Client: The target is a PIN domain-containing protein from Pseudomonadota: MKFNPSHAVVDADVARASGGSDHPISKSSREVLLGIKNCNIEVVFCPILLSEWKKHKSLFATQWLSSMVAKKKFRVIPSNAITTHEIEKAGLSEVDKGVALKDAHVVDIALSTGNFIASNDKTARSVFSNIANVSPLLQDLIWIVPSEDSEKLIAVFSEGGYTPKSWLIRAA

The starting minibinder is: MTYREAGLTKEQVVNRAARYARRTGDRALLDELADALLFAPPEEKQRVLNEGFAELRRRERELRARQ

Predicted structure:
Amino acid sequence: MKFNPSHAVVDADVARASGGSDHPISKSSREVLLGIKNCNIEVVFCPILLSEWKKHKSLFATQWLSSMVAKKKFRVIPSNAITTHEIEKAGLSEVDKGVALKDAHVVDIALSTGNFIASNDKTARSVFSNIANVSPLLQDLIWIVPSEDSEKLIAVFSEGGYTPKSWLIRAA
Amino acid sequence: MTYREAGLTKEQVVNRAARYARRTGDRALLDELADALLFAPPEEKQRVLNEGFAELRRRERELRARQ
Repeated sequence: MKFNPSHAVVDADVARASGGSDHPISKSSREVLLGIKNCNIEVVFCPILLSEWKKHKSLFATQWLSSMVAKKKFRVIPSNAITTHEIEKAGLSEVDKGVALKDAHVVDIALSTGNFIASNDKTARSVFSNIANVSPLLQDLIWIVPSEDSEKLIAVFSEGGYTPKSWLIRAA
Repeated sequence: MTYREAGLTKEQVVNRAARYARRTGDRALLDELADALLFAPPEEKQRVLNEGFAELRRRERELRARQ
């Protein structure tokens, strides 16, 4: 399937990590944010996610978000109970359930808008991959990890291309 | 002077506040302006940005006077 998202959900850890340092995680987080902006992708929040950003966002992420608002590429929608329900059904350990529940709102708004998530939280990604093995609702989620995927993401944004299998949550 | 009278967009006010925060380590004004941009109803947003811009200019003058 060709990768051409109109919406993106960006976890607060990306906003926190995007500070001005040359550290690879910081640089890759900034590159993903800039790629989203330059491709005119609408960033989507729920109130919880926006509050997490307010608490943690770097100066860079603050300026980036201001720019997205100015471009009218910023949207807030409510989360729902769909992901929480799928988590409860998945038969996870209590530890893994706790990991997944902290990010259920991120997944909820991705499911509502185009299945595209950017987050550096590989532990959460792994847990949601397990959930996707038993939940058809989550099987089409695309979850990129900026620290690992930023170069390929930027290449696909600029040149076009198909969604790499490694970005699909069900293949993790 | 309002930020619009100075020829600035809302984004440019926020960017200028970010530069001040980077130079001084004090991001309180940046955070207030960004919060208004995201959450405030239109009239309150305009008021906060105008007042914040005036305060930003005052702080920038104070910074220059110390150099």

Consultant: Every structure and effect I describe is computed by a predictive model, not measured.

Client: Would you expect the first trial, L30Y with F39Y, to help this binder engage the target?

Consultant: No, it should hinder engagement severely. In the starting design, our baseline, both residues sit on binder helix 2: L30 rests against the target's L59 and T62, and F39 against its L50. The variant has no reliable docked position. Tyrosine adds bulk at 30 and a polar hydroxyl at both sites, but I can't divide the blame.

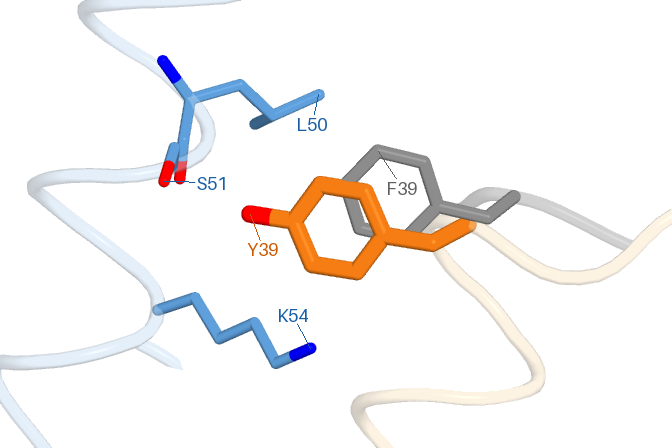
F39Y near the target's L50, S51 and K54, with the old side chain gray, the new one orange and target residues blue. These views use one predicted model apiece and draw its polar contacts as dashes; some don't hold up in repeat predictions, and the text doesn't count them.

Client: Any binding penalty from R22I?

Consultant: Yes, a large predicted penalty. R22, on helix 1, lies against the target's L59 and hydrogen bonds to its Q63. Isoleucine keeps some hydrocarbon surface but cannot make that bond, which may be part of why the model no longer settles on a complex.

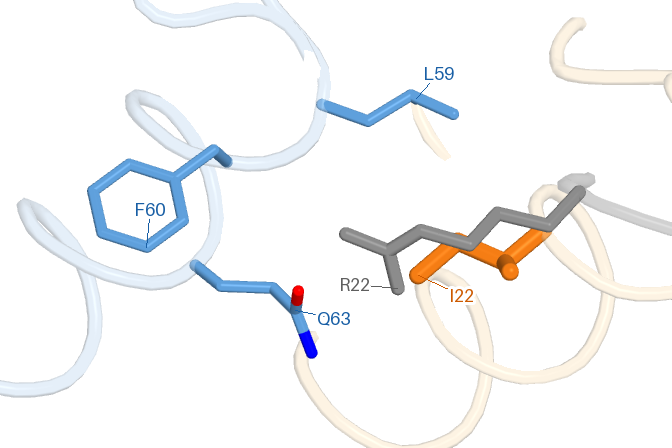
R22I beside the target's L59, F60 and Q63.

Client: Is binding gained or reduced with D35Q and F39I together?

Consultant: Sharply reduced, in the prediction. D35, on helix 2, forms a salt bridge with the target's K54. Glutamine removes the charge, while isoleucine reshapes the side chain that meets the target's L50. The docking becomes uncertain, and either mutation could be responsible.

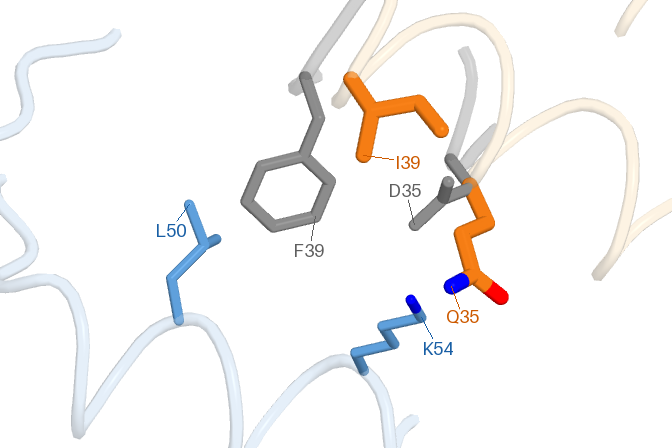
D35Q and F39I overlaid on the earlier design's pose, with the target's L50 and K54.

Client: Assuming the L30Q variant were built, would it beat the baseline at binding the target?

Consultant: Probably not; it is predicted to fall far short. Glutamine puts a polar amide where leucine covers the target's L59 and T62, and no dependable pose remains. I infer that this spot suits a nonpolar side chain of about leucine's size.

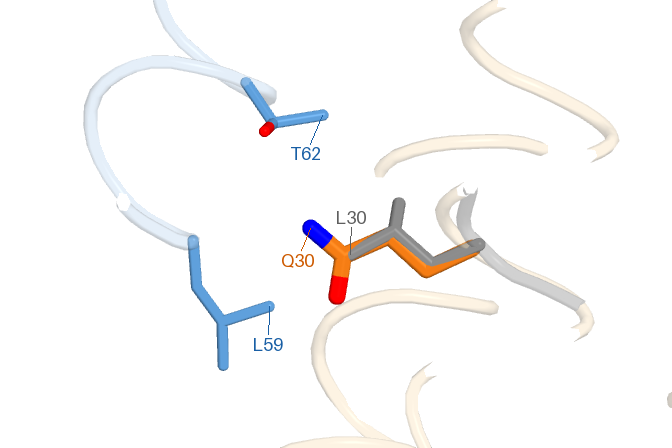
L30Q overlaid on the earlier design's pose, with the target's L59 and T62.

Client: What's the binding verdict on D35T alone?

Consultant: Unfavorable: much weaker predicted binding, with the binder's placement in doubt. Neutral threonine cannot replace aspartate's salt bridge, which suggests that the target's K54 needs an acidic partner nearby.

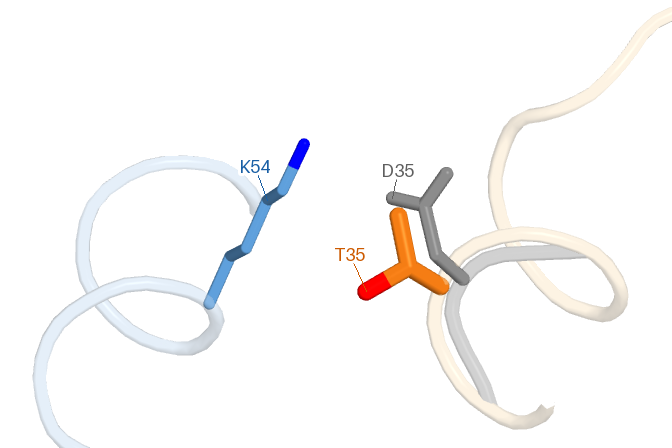
D35T beside the target's K54.

Client: Tell me whether the R27W variant gains or loses affinity for the target.

Consultant: It loses a great deal of predicted affinity. R27, on helix 2, hydrogen bonds to the target's T62 and to the backbone of its loop residue K57, while leaning on its L59. A rigid tryptophan probably cannot match arginine's reach and multiple donors, and the model finds no convincing arrangement.

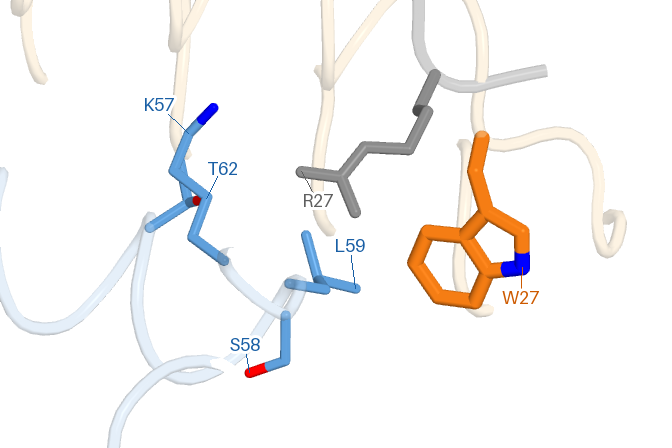
R27W among the target's K57, S58, L59 and T62.

Client: Would you expect E11S with R27L to help engagement?

Consultant: No, it should hinder it greatly. E11, on helix 1, hydrogen bonds to the target's S67 and touches its A70; serine may be too short for that. Leucine at 27 gives up arginine's hydrogen bonds. The complex becomes ill defined, though neither mutation is isolated here.

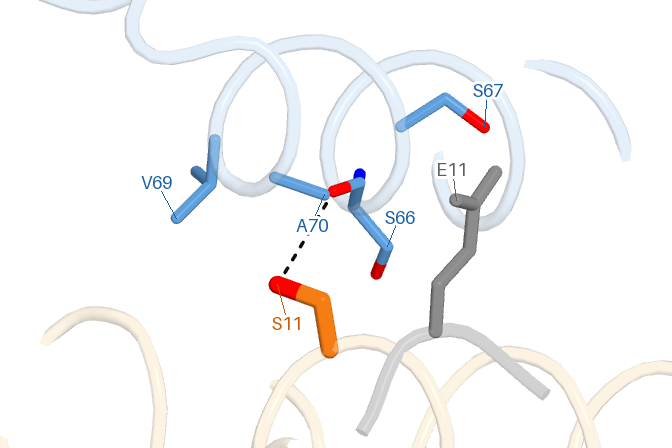
E11S near the target's S66, S67, V69 and A70.

Client: Any binding penalty from A21R?

Consultant: Yes, a heavy one is predicted. A21, on helix 1, sits against the target's L59. A long, charged arginine plausibly crowds that nonpolar contact, although without a trustworthy pose I can't point to a clash.

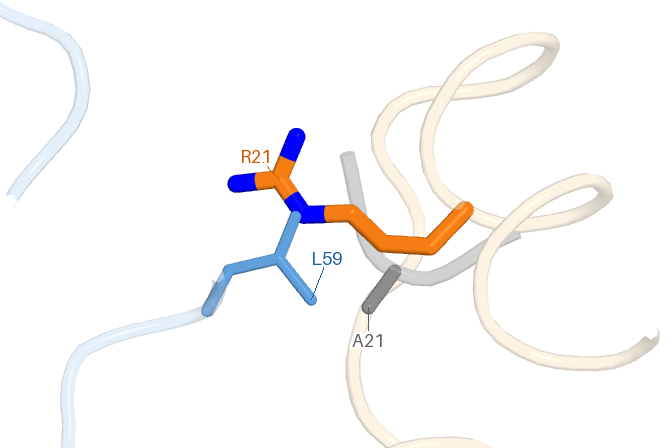
A21R next to the target's L59.

Client: Is binding gained or reduced with A21F plus R27I?

Consultant: The model has it greatly reduced, and cannot place the binder with confidence. Both original residues touch the target's L59, so greasier replacements might seem suitable. But phenylalanine needs far more room than alanine, and isoleucine cannot hydrogen bond to the target's K57 or T62. Either could account for the loss.

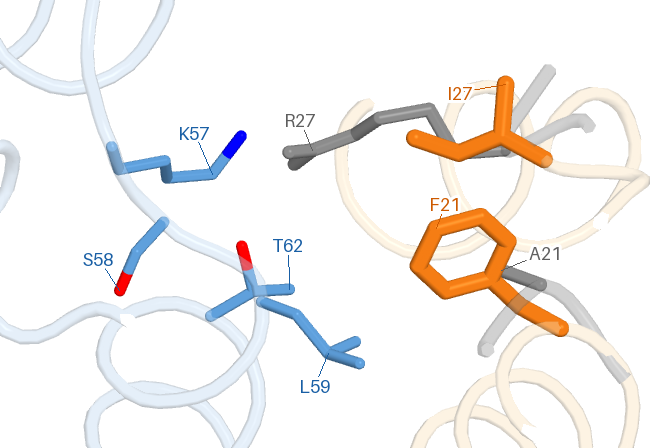
R27I and A21F around the target's K57, S58, L59 and T62.

Client: If the L38T variant were built, would it bind the target better than the baseline?

Consultant: Most likely, yes; the predicted improvement is clear. On helix 2, L38 contacts the target's L65 and its strand residue F74. T38 keeps F74 and trades L65 for V69, while the binder's E11 loses touch with the target's A70. A smaller side chain that still offers a methyl group may seat the helix better on this nonpolar patch, though the contacts alone don't establish that. L38T joins the baseline.

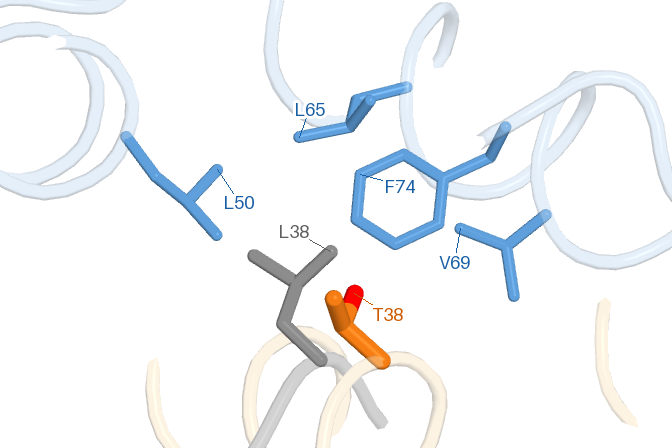
L38T with the target's L50, L65, V69 and F74.

Client: What's the binding verdict on adding K10R and A34S?

Consultant: Unfavorable: modelled binding is far weaker. Position 10, on helix 1, makes no lasting target contact as lysine or arginine. A34, on helix 2, only grazes the target's T62 and S66, whereas serine hydrogen bonds to S66. The binder's T38 also shifts from the target's V69 to L50. These changes don't explain the drop, but they show that an extra hydrogen bond is no guarantee of improvement.

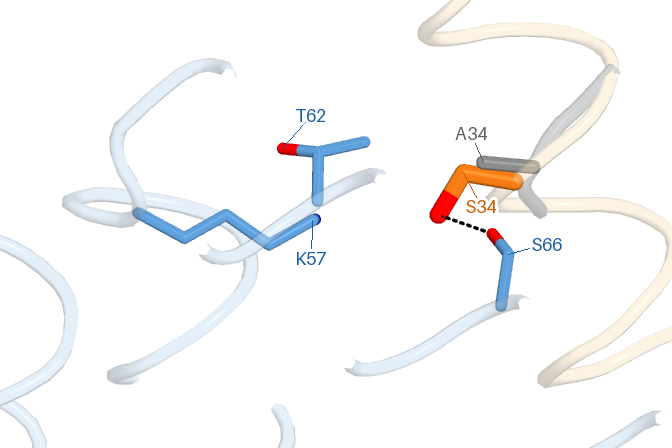
A34S near the target's K57, T62 and S66.

Client: Tell me whether the E11W variant gains or loses affinity.

Consultant: It is expected to lose a lot. In this baseline, E11 touches and hydrogen bonds to the target's S67. Tryptophan swaps a flexible carboxylate for a bulky ring that probably fits this polar spot poorly, and the binding mode is left unresolved.

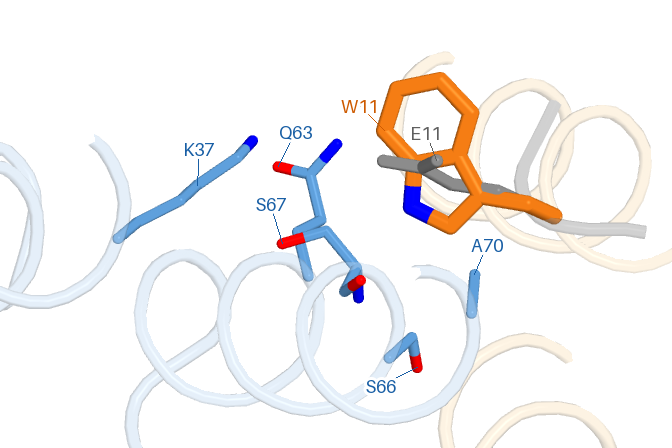
E11W with the target's K37, Q63, S66, S67 and A70.

Client: Would you expect K10R by itself to help?

Consultant: No, it should hinder engagement, though less than when paired with A34S. Neither lysine nor arginine holds a consistent contact with the target, and both are positive, so I see no evident cause.

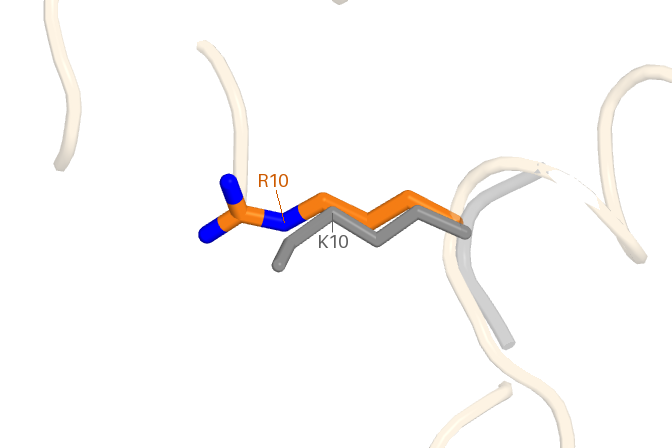
K10R, with no target residue close enough to be drawn.

Client: Any binding penalty from R19A with F39E?

Consultant: None; the prediction is a large bonus. Position 19, on helix 1, has no stable target contact before or after. At 39, phenylalanine's contact with the target's L50 gives way to a salt bridge between glutamate and the target's K54. The binder's D35 still touches that lysine but no longer bridges to it.

Elsewhere, the binder's E11 gains a salt bridge to the target's K37, and its V14 reaches the target's Q63. Its T38 leaves the target's V69, and its K10 comes close to the like-charged K72 of the target. Both mutations make the binder less positive, which plausibly suits this lysine-rich surface, but neither can be credited alone. Both enter the baseline.

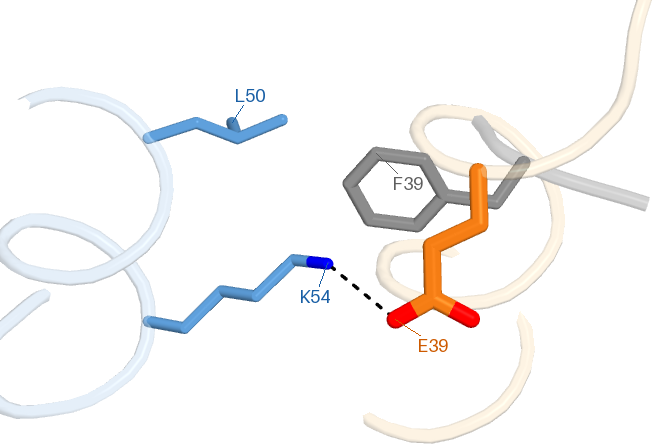
F39E beside the target's L50 and K54.

Client: Is binding gained or reduced with A34S on this baseline?

Consultant: Neither; predicted binding is about unchanged. Serine again turns alanine's glancing contact into a hydrogen bond with the target's S66. Perhaps that bond only repays the cost of taking the hydroxyl out of water. The baseline keeps A34.

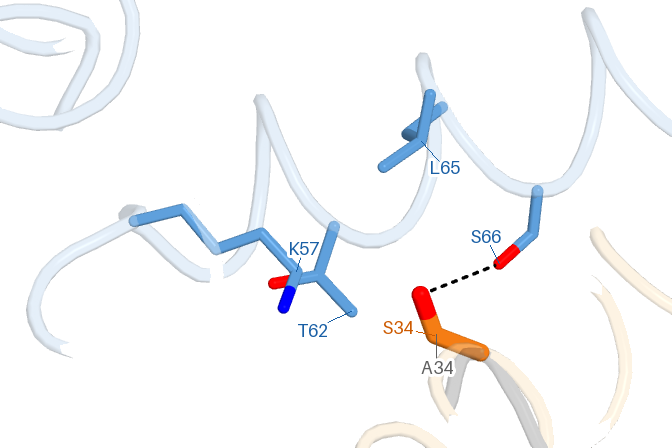
A34S with the target's K57, T62, L65 and S66.

Client: Assuming the R22V variant were built, would it beat the baseline?

Consultant: Probably not; its predicted binding falls short. Valine still contacts the target's L59 but loses the hydrogen bond to its Q63, while the binder's E39 adds close packing with the target's K54. Together with R22I, this suggests that nonpolar contact alone is not enough at 22.

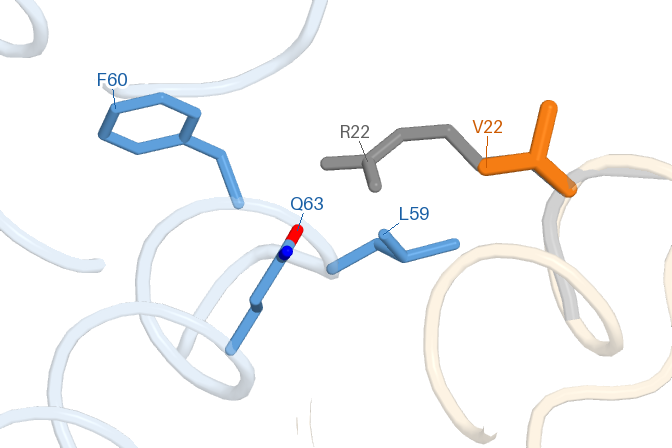
R22V beside the target's L59, F60 and Q63.

Client: Which design comes out best overall?

Consultant: The one carrying R19A, L38T and F39E. It has a confidently modelled interface and far better predicted binding than the start: MTYREAGLTKEQVVNRAAAYARRTGDRALLDELADALTEAPPEEKQRVLNEGFAELRRRERELRARQ

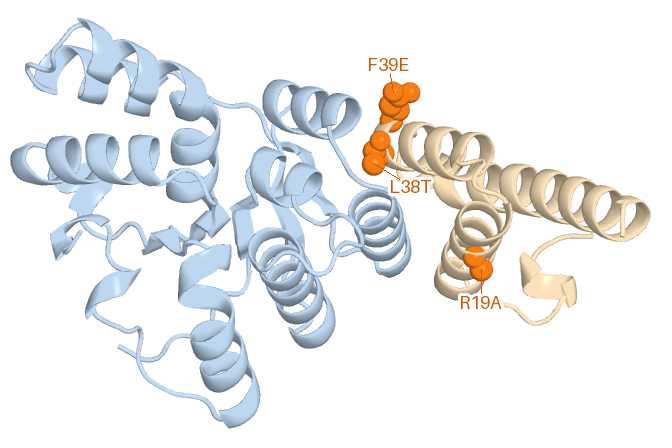
The whole final complex, with the target pale blue, the binder pale orange and side chains that differ from the start as orange spheres.

Client: What does this target want from a binder?

Consultant: The predictions favor a mostly helical target surface met by nonpolar contacts and well-placed polar ones. Around the target's L59, they favor a small residue at binder position 21, leucine at 30, and arginines at 22 and 27, which hydrogen bond to the target's Q63, T62 and K57 backbone.

They also favor acids facing the target's lysines: E11 toward K37, and E39, with D35 alongside, toward K54. At 38, threonine does better than leucine, and in the final model it meets the target's L50, L65 and F74. The binder's V14, N15 and A18 gather around the target's Q63, and its L37 and K45 touch the target's V69, but no trial varies those positions.

The predictions argue against bulky residues at 11 and 21, glutamine at 30, hydrophobic replacements for the arginines at 22 and 27, arginine at 10, and leaving the target's K54 without an acidic partner.